# Refining a nanobody against a GGDEF domain

The binder covers a surface of a betaproteobacterial GGDEF domain-containing protein where several strands lie beside a helix. Hydrophobic side chains cluster there, bordered by acidic residues, a short glycine-containing loop and the N-terminus.

Target: MSQALAQSERSGQYGAVIYLDLDNFKPLNDQHGHLAGDMLLQAVARRLEHCIREQDTVARLGGDEFVVLLVNVAENLENATILATQVAERILRDLSKRYVLILEEHGKASHQVEHFCSASLGMTLFPPCELDGEMILQRADHAMYQAKSGGRNQLRIADVGS

Starting nanobody: EVQLVESGGGLVQAGGSLGLSCSASGLTSDLLMMGWYRQAPGKQREFVARIGLGGRIKYADTVKGRFTISRDNAKNTVYLQMNSLKPEDTAVYYCSSTTWGGEEYWGQGTLVTVSS

A model of the two together, with the target as the first chain:
């Protein structure tokens, strides 16, 4: 049983999981190499950390995928959805801002690469008693794929009641 | 506070098969993702495969169709079945994991040598 998910049970408050995938990551690697890609992913992680509270967490799953866990969001589903949506929309805005990557190459002076990317986000809320981390991730993942097929650069929220 | 230990590496002829495993110990209830990376001599570490807690699997293009990753949540163990091995698969294979809290853990690695 996950200790992070159990925190919501003890508090009596809903949590949220945001599953995200970067929309334009592969072209950066193809054009400027894996070092540029790694620098972008580090910048993304830093921006995500600035969008959340100390008790919330960011986990990188590898490649261009991240999971954000929001704990102790609100006591009821409606309020939790509003507050978690505000966080997710801040993430969307901040991740779409310009990236400036400074690359150093063998035998050459450093140079600067500018990159823009967006993210596709899927979010699900979970009640205080929910302890099934696999199901929570599956719901957020499915919503994230809906964001990708809906045009990318957007948030989709999973139906918790269905 | 998670420890990862790889096993199953060794010497195998090209075209052969080898199975790797990675056992996790410690606070394993927090494991969000487990996966495999490899590093050939003189090269950068590269992604091989990963499997998330929700069952989502990803492979590097260079191993698709030949390698299979699986996970046993009851044993906190991830497996990598490697078939149709090629000399270019020779590398130290590292197990990795990420927790819900965002902490990343790595094993010490296990050497796989594929002879021609």
């Amino acid at each position: 049983m996950s200790q992070a998910l159990a925190q919501s049970e003890r508090s009596g408050q809903y949590g949220a999981v945001i599953y995200l995938d970067l929309d334009n990551f592969k072209p950066l690697n193809d054009q400027h190499g894996h070092l540029a890609g790694d620098m972008l992913l580090q910048a993304v992680a830093r921006r995500l950390e600035h969008c959340i509270r100390e008790q919330d967490t960011v986990a990188r799953l590898g490649g261009d995928e991240f999971v954000v866990l929001l704990v102790n969001v609100a006591e009821n589903l409606e309020n939790a959805t509003i507050l978690a949506t505000q966080v997710a929309e801040r993430i969307l805005r901040d991740l779409s801002k310009r990236y400036v990557l400074i690359l150093e190459e063998h035998g050459k002076a450093s140079h600067q690469v500018e990159h823009f990317c967006s993210a596709s986000l899927g979010m699900t809320l979970f009640p205080p008693c929910e302890l099934d981390g696999e199901m929570i991730l599956q719901r957020a993942d499915h919503a994230m794929y809906q964001a990708k097929s809906g045009g990318r650069n957007q948030l989709r929220i999973a139906d918790v009641g269905s | 506070e998670v420890q990862l230990v790889e096993s199953g590496g060794g010497l195998v002829q090209a075209g052969g098969s080898l199975g790797l495993s990675c056992s996790a110990s410690g606070l394993t209830s927090d494991l969000l993702m487990m996966g495999w990376y490899r590093q050939a001599p003189g090269k950068q570490r590269e992604f091989v495969a990963r499997i998330g807690l929700g069952g989502r699997i990803k492979y590097a293009d260079t191993v698709k169709g030949r390698f299979t990753i699986s996970r046993d949540n009851a044993k906190n163990t991830v497996y990598l079945q490697m078939n149709s091995l090629k000399p270019e698969d020779t590398a130290v294979y590292y197990c990795s994991s990420t927790t819900w809290g965002g902490e990343e853990y790595w094993g010490q690695g296990t050497l796989v040598t594929v002879s021609s």

Numbering is sequential along each chain and follows no antibody scheme. All structures and outcomes here are computed, not measured, and real binding may differ.

At the start, binder L32 (CDR1) and W100 (CDR3) lie on the hydrophobic cluster, which includes target V67 and L137. In CDR2, R50, R56 and K58 form salt bridges with target E65. Each variant edits the current lead, the best design so far, and is compared with it.

## Variant 1: G54N

Binder G54, in CDR2, makes a backbone hydrogen bond to target Q138. Were the binder to take on G54N, the predicted result would be improved binding. Asparagine rests against target L137 and Q138 and hydrogen-bonds to D141. Its short amide probably suits this partly polar helix face, reaching groups that glycine cannot. The variant becomes the current lead.

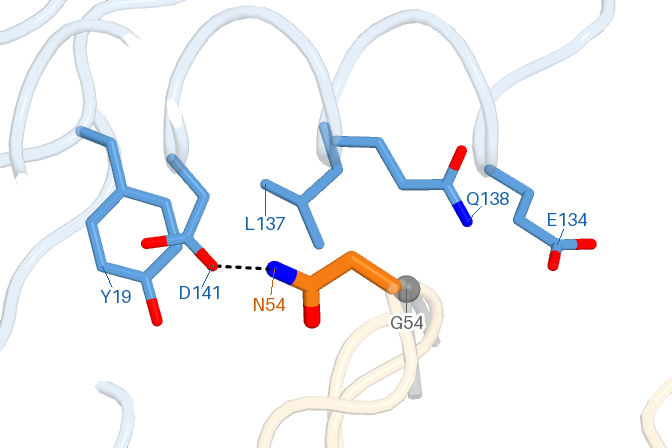
G54N near target L137, Q138 and D141, with the old side chain in gray, the new one in orange and target residues in blue. These views use one predicted model apiece and draw its polar contacts as dashes; a bond that most other predictions lack is treated as absent in the text.

## Variant 2: D30S/L32I

In CDR1, D30 touches and hydrogen-bonds to target S2, while L32 contacts target L61, V67 and L137. With D30S/L32I in place, predicted binding stays about level. Serine finds no steady partner, isoleucine keeps only L61 and V67, and binder M33 leaves L61. These lost contacts do not explain the even result, and neither edit is kept.

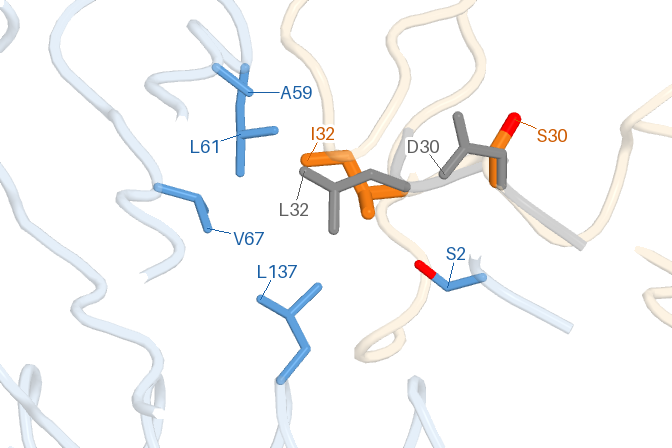
D30S/L32I with target S2, L61, V67 and L137.

## Variant 3: L32I/R56K

Binder L32 sits on target L61, V67 and L137, and R56, in CDR2, forms salt bridges with target E65 and D141. In a word, the prediction for L32I/R56K is better. Isoleucine contacts L61 and V67, while lysine keeps both bridges and also lies against D141. Binder D30 gains contacts with target Q3 and A4, and N54 hydrogen-bonds to target Q138. The interface may settle more closely, though neither edit can take sole credit. Both enter the current lead.

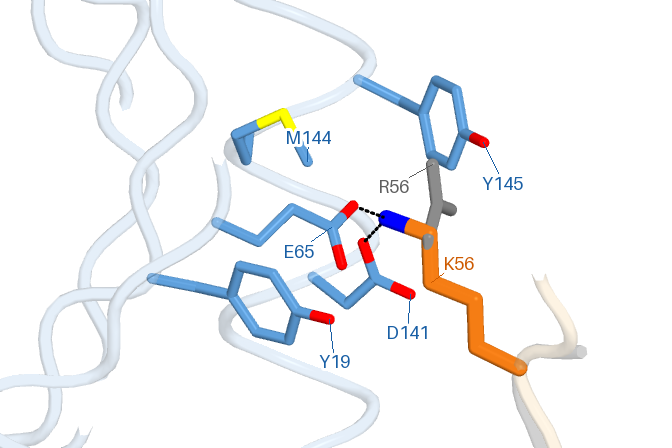
R56K among target Y19, E65 and D141.

## Variant 4: G52L

Binder G52, in CDR2, has no steady contact with the target. Modelled on the target, G52L is a probable improvement. Leucine nestles against target Y19 and L61, apparently filling empty space with a matching nonpolar group. Binder I32 now reaches target L137, K56 hydrogen-bonds to Y19 and K58 meets target G63, although W100 leaves target A4. G52L is carried forward.

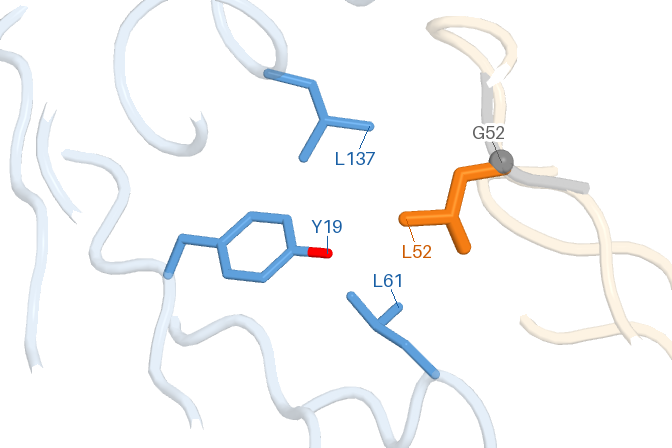
G52L beside target Y19, L61 and L137.

## Variant 5: I32L

Binder I32 contacts target L61, V67 and L137. Checked computationally, I32L looks like a wash. Leucine touches the same residues, suggesting that this hydrophobic patch accepts either branching pattern at this size. The current lead retains I32.

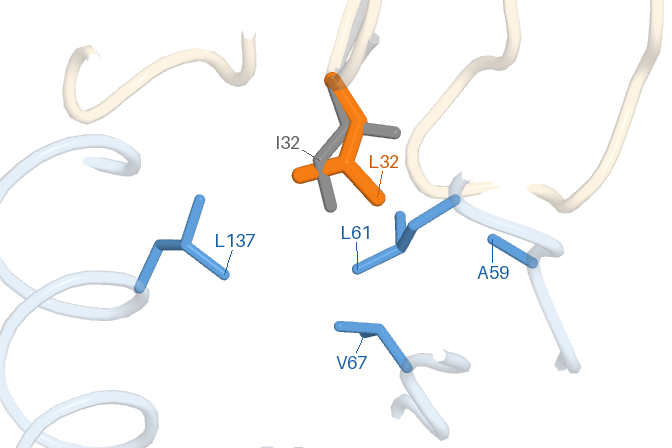
I32L against target L61, V67 and L137.

## Variant 6: L27F/I32V

In CDR1, L27 only grazes target Q3, while I32 lies on target L61, V67 and L137. In the modelled complex, L27F/I32V binds less favorably than the current lead. Phenylalanine makes no lasting contact, and valine misses V67. Binder D30 also loses its bond to the Q3 backbone, and K58 leaves target G63. Valine may be too short, but its effect cannot be separated from that of L27F. Both are dropped.

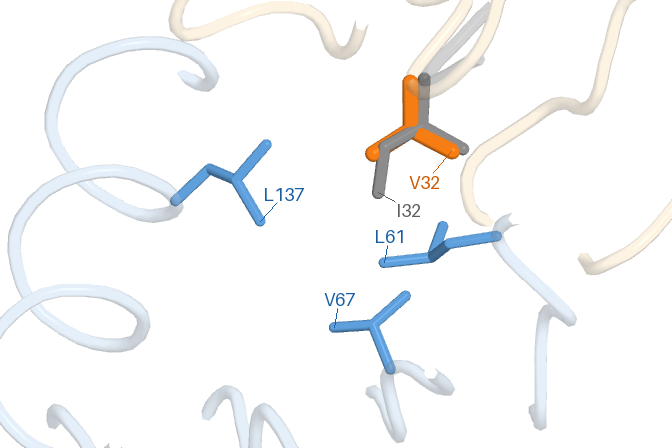
I32V with target L61, V67 and L137.

## Variant 7: I32Y

Binder I32 occupies the patch formed by target L61, V67 and L137. Were the binder to adopt I32Y, a large loss of binding would be expected. The complex cannot be modelled reliably, so no new contacts can be assigned. A rigid ring bearing a hydroxyl is plausibly too bulky for a site that accommodates leucine and isoleucine. I32 stays.

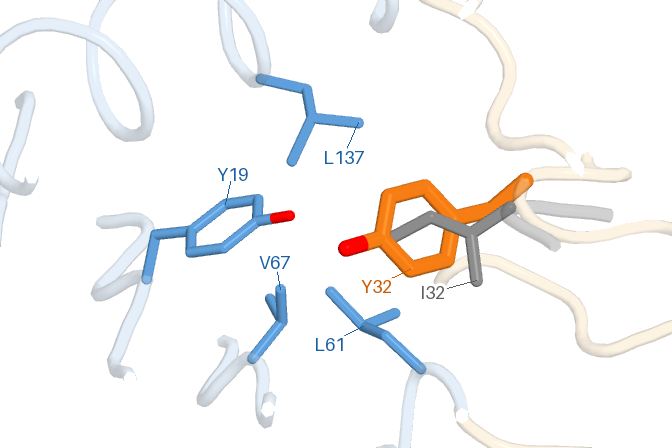
I32Y near target Y19, L61, V67 and L137.

## Variant 8: S29F/G101T

Binder S29, in CDR1, touches target M1 and hydrogen-bonds to its backbone. G101, in CDR3, skims target A4 and T57. With S29F/G101T in place, predicted binding falls. Threonine meets T57, but phenylalanine has no steady partner, and binder D30 loses its hold on target S2 and Q3. Detachment from the N-terminus is a plausible cause, though either edit could contribute. Neither is kept.

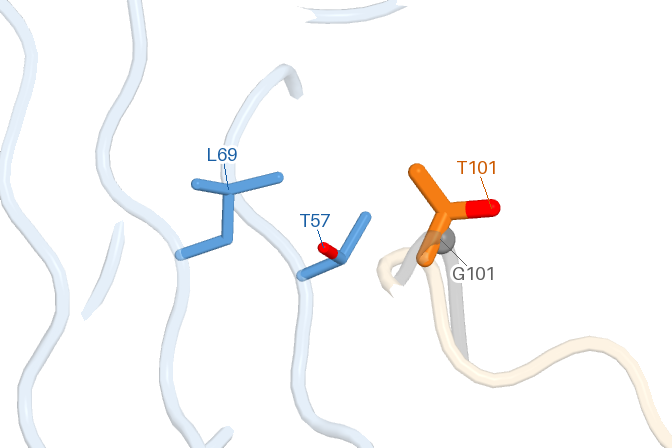
G101T near target T57 and L69.

## Variant 9: I32L/K56R

Binder I32 contacts target L61, V67 and L137. K56 bridges target E65 and D141 and hydrogen-bonds to Y19. Summed up in a word, the prediction for I32L/K56R is neutral. Leucine keeps the same partners, arginine retains only the D141 bridge, and binder L52 gains target L137. Reversing both edits of variant 3 thus costs little once L52 is present, suggesting that either basic residue serves at 56. The current lead is unchanged.

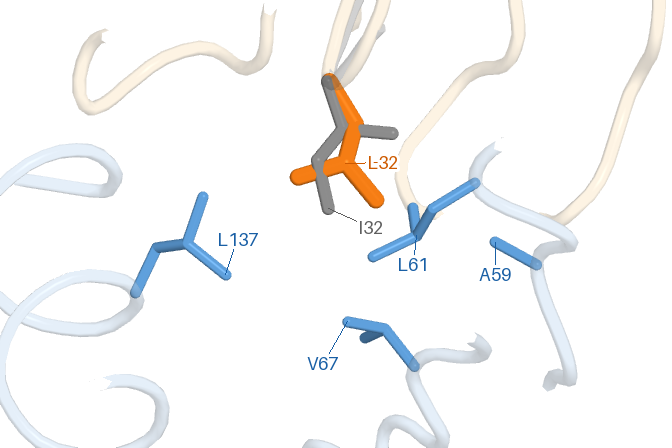
I32L beside target A59, L61, V67 and L137.

## Variant 10: D30Y/L53F

Binder D30 hydrogen-bonds to target S2 and the Q3 backbone, while L53, in CDR2, rests on target G133 and E134. On the target, D30Y/L53F is predicted to be a severe impairment. Tyrosine touches only target M1, which binder S29 releases. Phenylalanine adds target L137 to its contacts, but binder N54 loses its bond to Q138. The rings may displace neighboring polar groups, with each edit's share unknown. Both are discarded.

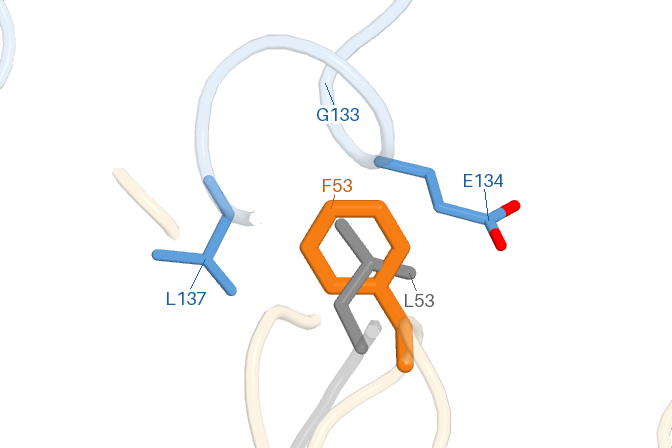
L53F against target G133, E134 and L137.

## Variant 11: D30L

Binder D30 touches target S2 and hydrogen-bonds to it and to the Q3 backbone. Checked in silico, D30L looks like a downgrade. Leucine touches S2 without those bonds, binder S29 loses target M1, and K58 leaves target G63. Since the variant carrying serine here held level, the trouble may be nonpolar bulk at a polar edge more than the missing charge. D30 stays.

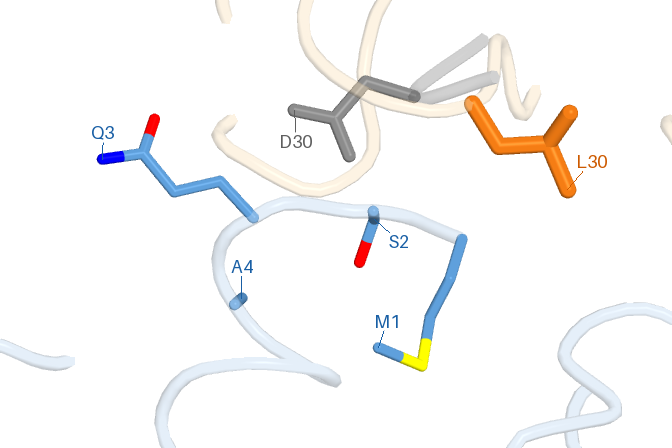
D30L beside target M1, S2, Q3 and A4.

## Variant 12: L52F/K58R

In CDR2, L52 contacts target Y19 and L61, while K58 touches target G63 and forms a salt bridge with D64. In the computed complex, L52F/K58R binds far less favorably than the current lead. No dependable binding arrangement emerges, so contacts offer no explanation. Both side chains grow and may crowd the interface, but this variant cannot apportion the effect. Neither edit is kept.

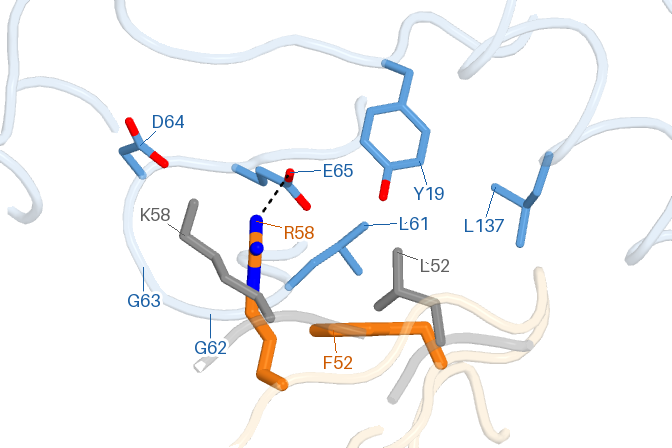
L52F/K58R near target Y19, L61, G63 and D64.

## Variant 13: I32M/L53K

Binder I32 lies on target L61, V67 and L137, and L53 on target G133 and E134. Were the binder to take on I32M/L53K, predicted binding would drop sharply. Methionine keeps the same partners, whereas lysine loses G133 and touches E134 without a salt bridge. Binder F47 gains target G63, but S29 leaves target M1 and N54 leaves L137. A charge left unpaired could be costly, although methionine may also contribute. The pair is dropped.

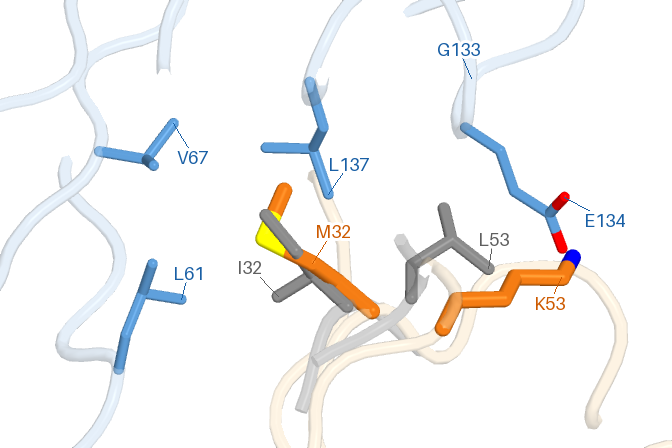
I32M/L53K with target L61, V67, G133, E134 and L137.

## Variant 14: G102V

Binder G102, in CDR3, lightly brushes target T57, V58 and A59. With G102V in place, predicted binding falls steeply. Valine presses against all of them, and binder S29 gains target S2. However, S29 loses its bond to target M1, and D30 leaves S2. The branched side chain may shift the binder or strain a loop shape that glycine permits, outweighing the added contact. G102 stays.

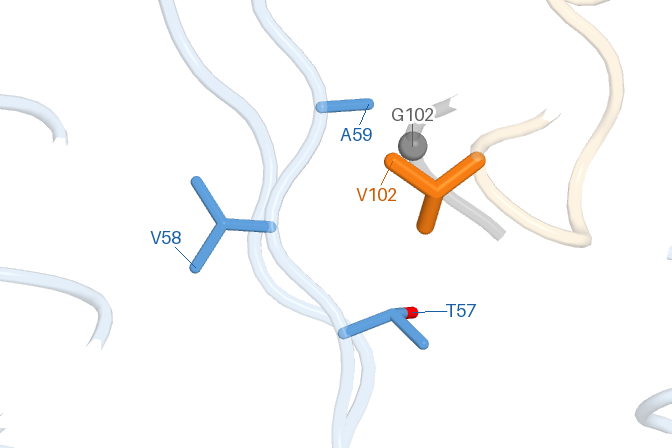
G102V against target T57, V58 and A59.

## Variant 15: G101A

Binder G101 makes only glancing contact with target A4 and T57. The predicted effect of G101A, in a word, is neutral. Alanine likewise grazes these residues, along with target V58. A methyl group seems to fit without burying enough surface to help. The current lead keeps glycine.

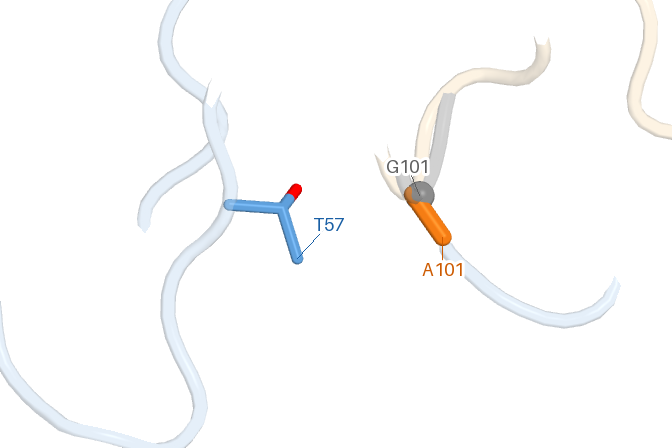
G101A near target T57.

## Variant 16: L52Q

Binder L52 sits against target Y19 and L61. Modelled on the target, L52Q is a probable impairment. Glutamine touches L61 and hydrogen-bonds to Y19, while binder R50 and N73 gain bonds to target G62 and E134, respectively. Yet binder K58 loses target G63 and D64, and D30 loses its bond to target Q3. The new hydrogen bonds apparently cannot repay the cost of placing an amide in a hydrophobic space. L52 stays.

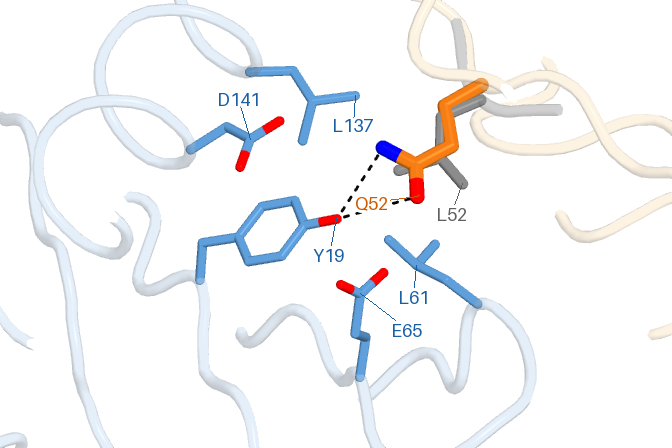
L52Q among target Y19, L61 and L137.

## Variant 17: L53Y

Binder L53 rests on target G133 and E134. Checked computationally, L53Y looks like a downgrade. Tyrosine loses G133 and scarcely reaches E134. Binder L52 gains target L137, but N54 loses its bond to target Q138, as it did in the variant with phenylalanine at 53. An aromatic ring probably sits poorly against this helix and disturbs its neighbor. L53 stays.

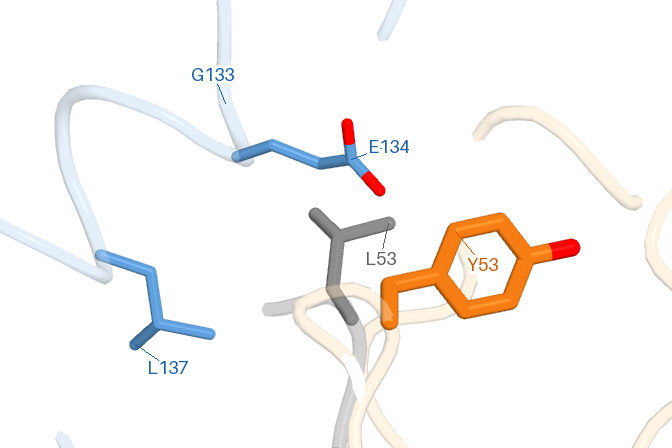
L53Y beside target G133, E134 and L137.

## Variant 18: L52F

Binder L52 contacts target Y19 and L61. In the modelled complex, L52F binds less favorably than the current lead. Phenylalanine keeps only L61, and binder I32 loses target V67 and L137. Binder R50 gives up its salt bridge with target E65, though it gains G62 and W100 gains target A4. The ring seems too large, so hydrophobicity alone is not enough. The milder loss than in variant 12 suggests that K58R added to the damage there. L52 stays.

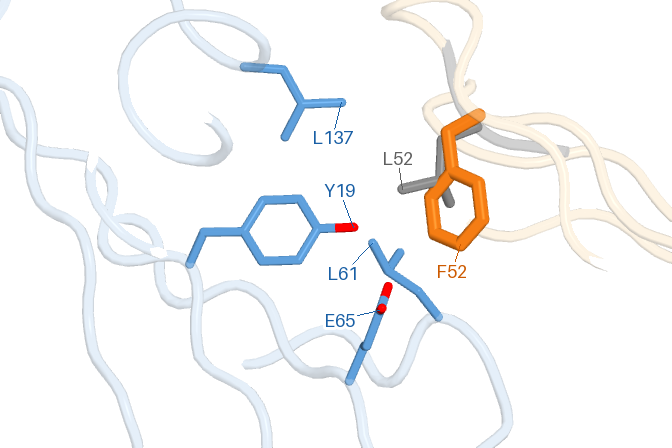
L52F among target Y19, L61, E65 and L137.

## What this target wants from a binder

The best design is variant 4, which carries L32I/G52L/G54N/R56K and is predicted to bind far better than the starting nanobody.

Final nanobody: EVQLVESGGGLVQAGGSLGLSCSASGLTSDLIMMGWYRQAPGKQREFVARILLNGKIKYADTVKGRFTISRDNAKNTVYLQMNSLKPEDTAVYYCSSTTWGGEEYWGQGTLVTVSS

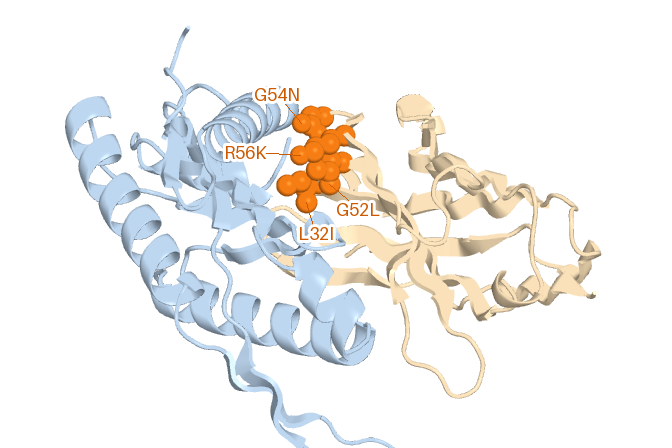
The whole final complex, with the target in pale blue, the binder in pale orange and side chains that differ from the start as orange spheres.

The predictions favor a hydrophobic center built from medium-sized aliphatic side chains. Binder position 32 suits isoleucine or leucine against target L61, V67 and L137. Leucine does best among the residues tried at 52, beside target Y19 and L61, and at 53, on target G133 and E134. Binder W100 extends this center over target L5, V17, V67, G133 and L137, although it is never varied.

Around the center, the predictions favor polar partners. Asparagine at 54 bonds to target Q138 and D141, and lysine or arginine at 56 pairs with D141. Binder R50 and K58 meet target E65 and D64, respectively, and framework D61 pairs with target K26. The small polar S29 and D30 hold the target's N-terminus, while glycine suits 102 and glycine or alanine suits 101.

The models disfavor aromatic rings at 32, 52 and 53, glutamine at 52, leucine at 30 and valine at 102. Added bulk is predicted to help where it fills a vacant space and leaves the surrounding contacts largely intact.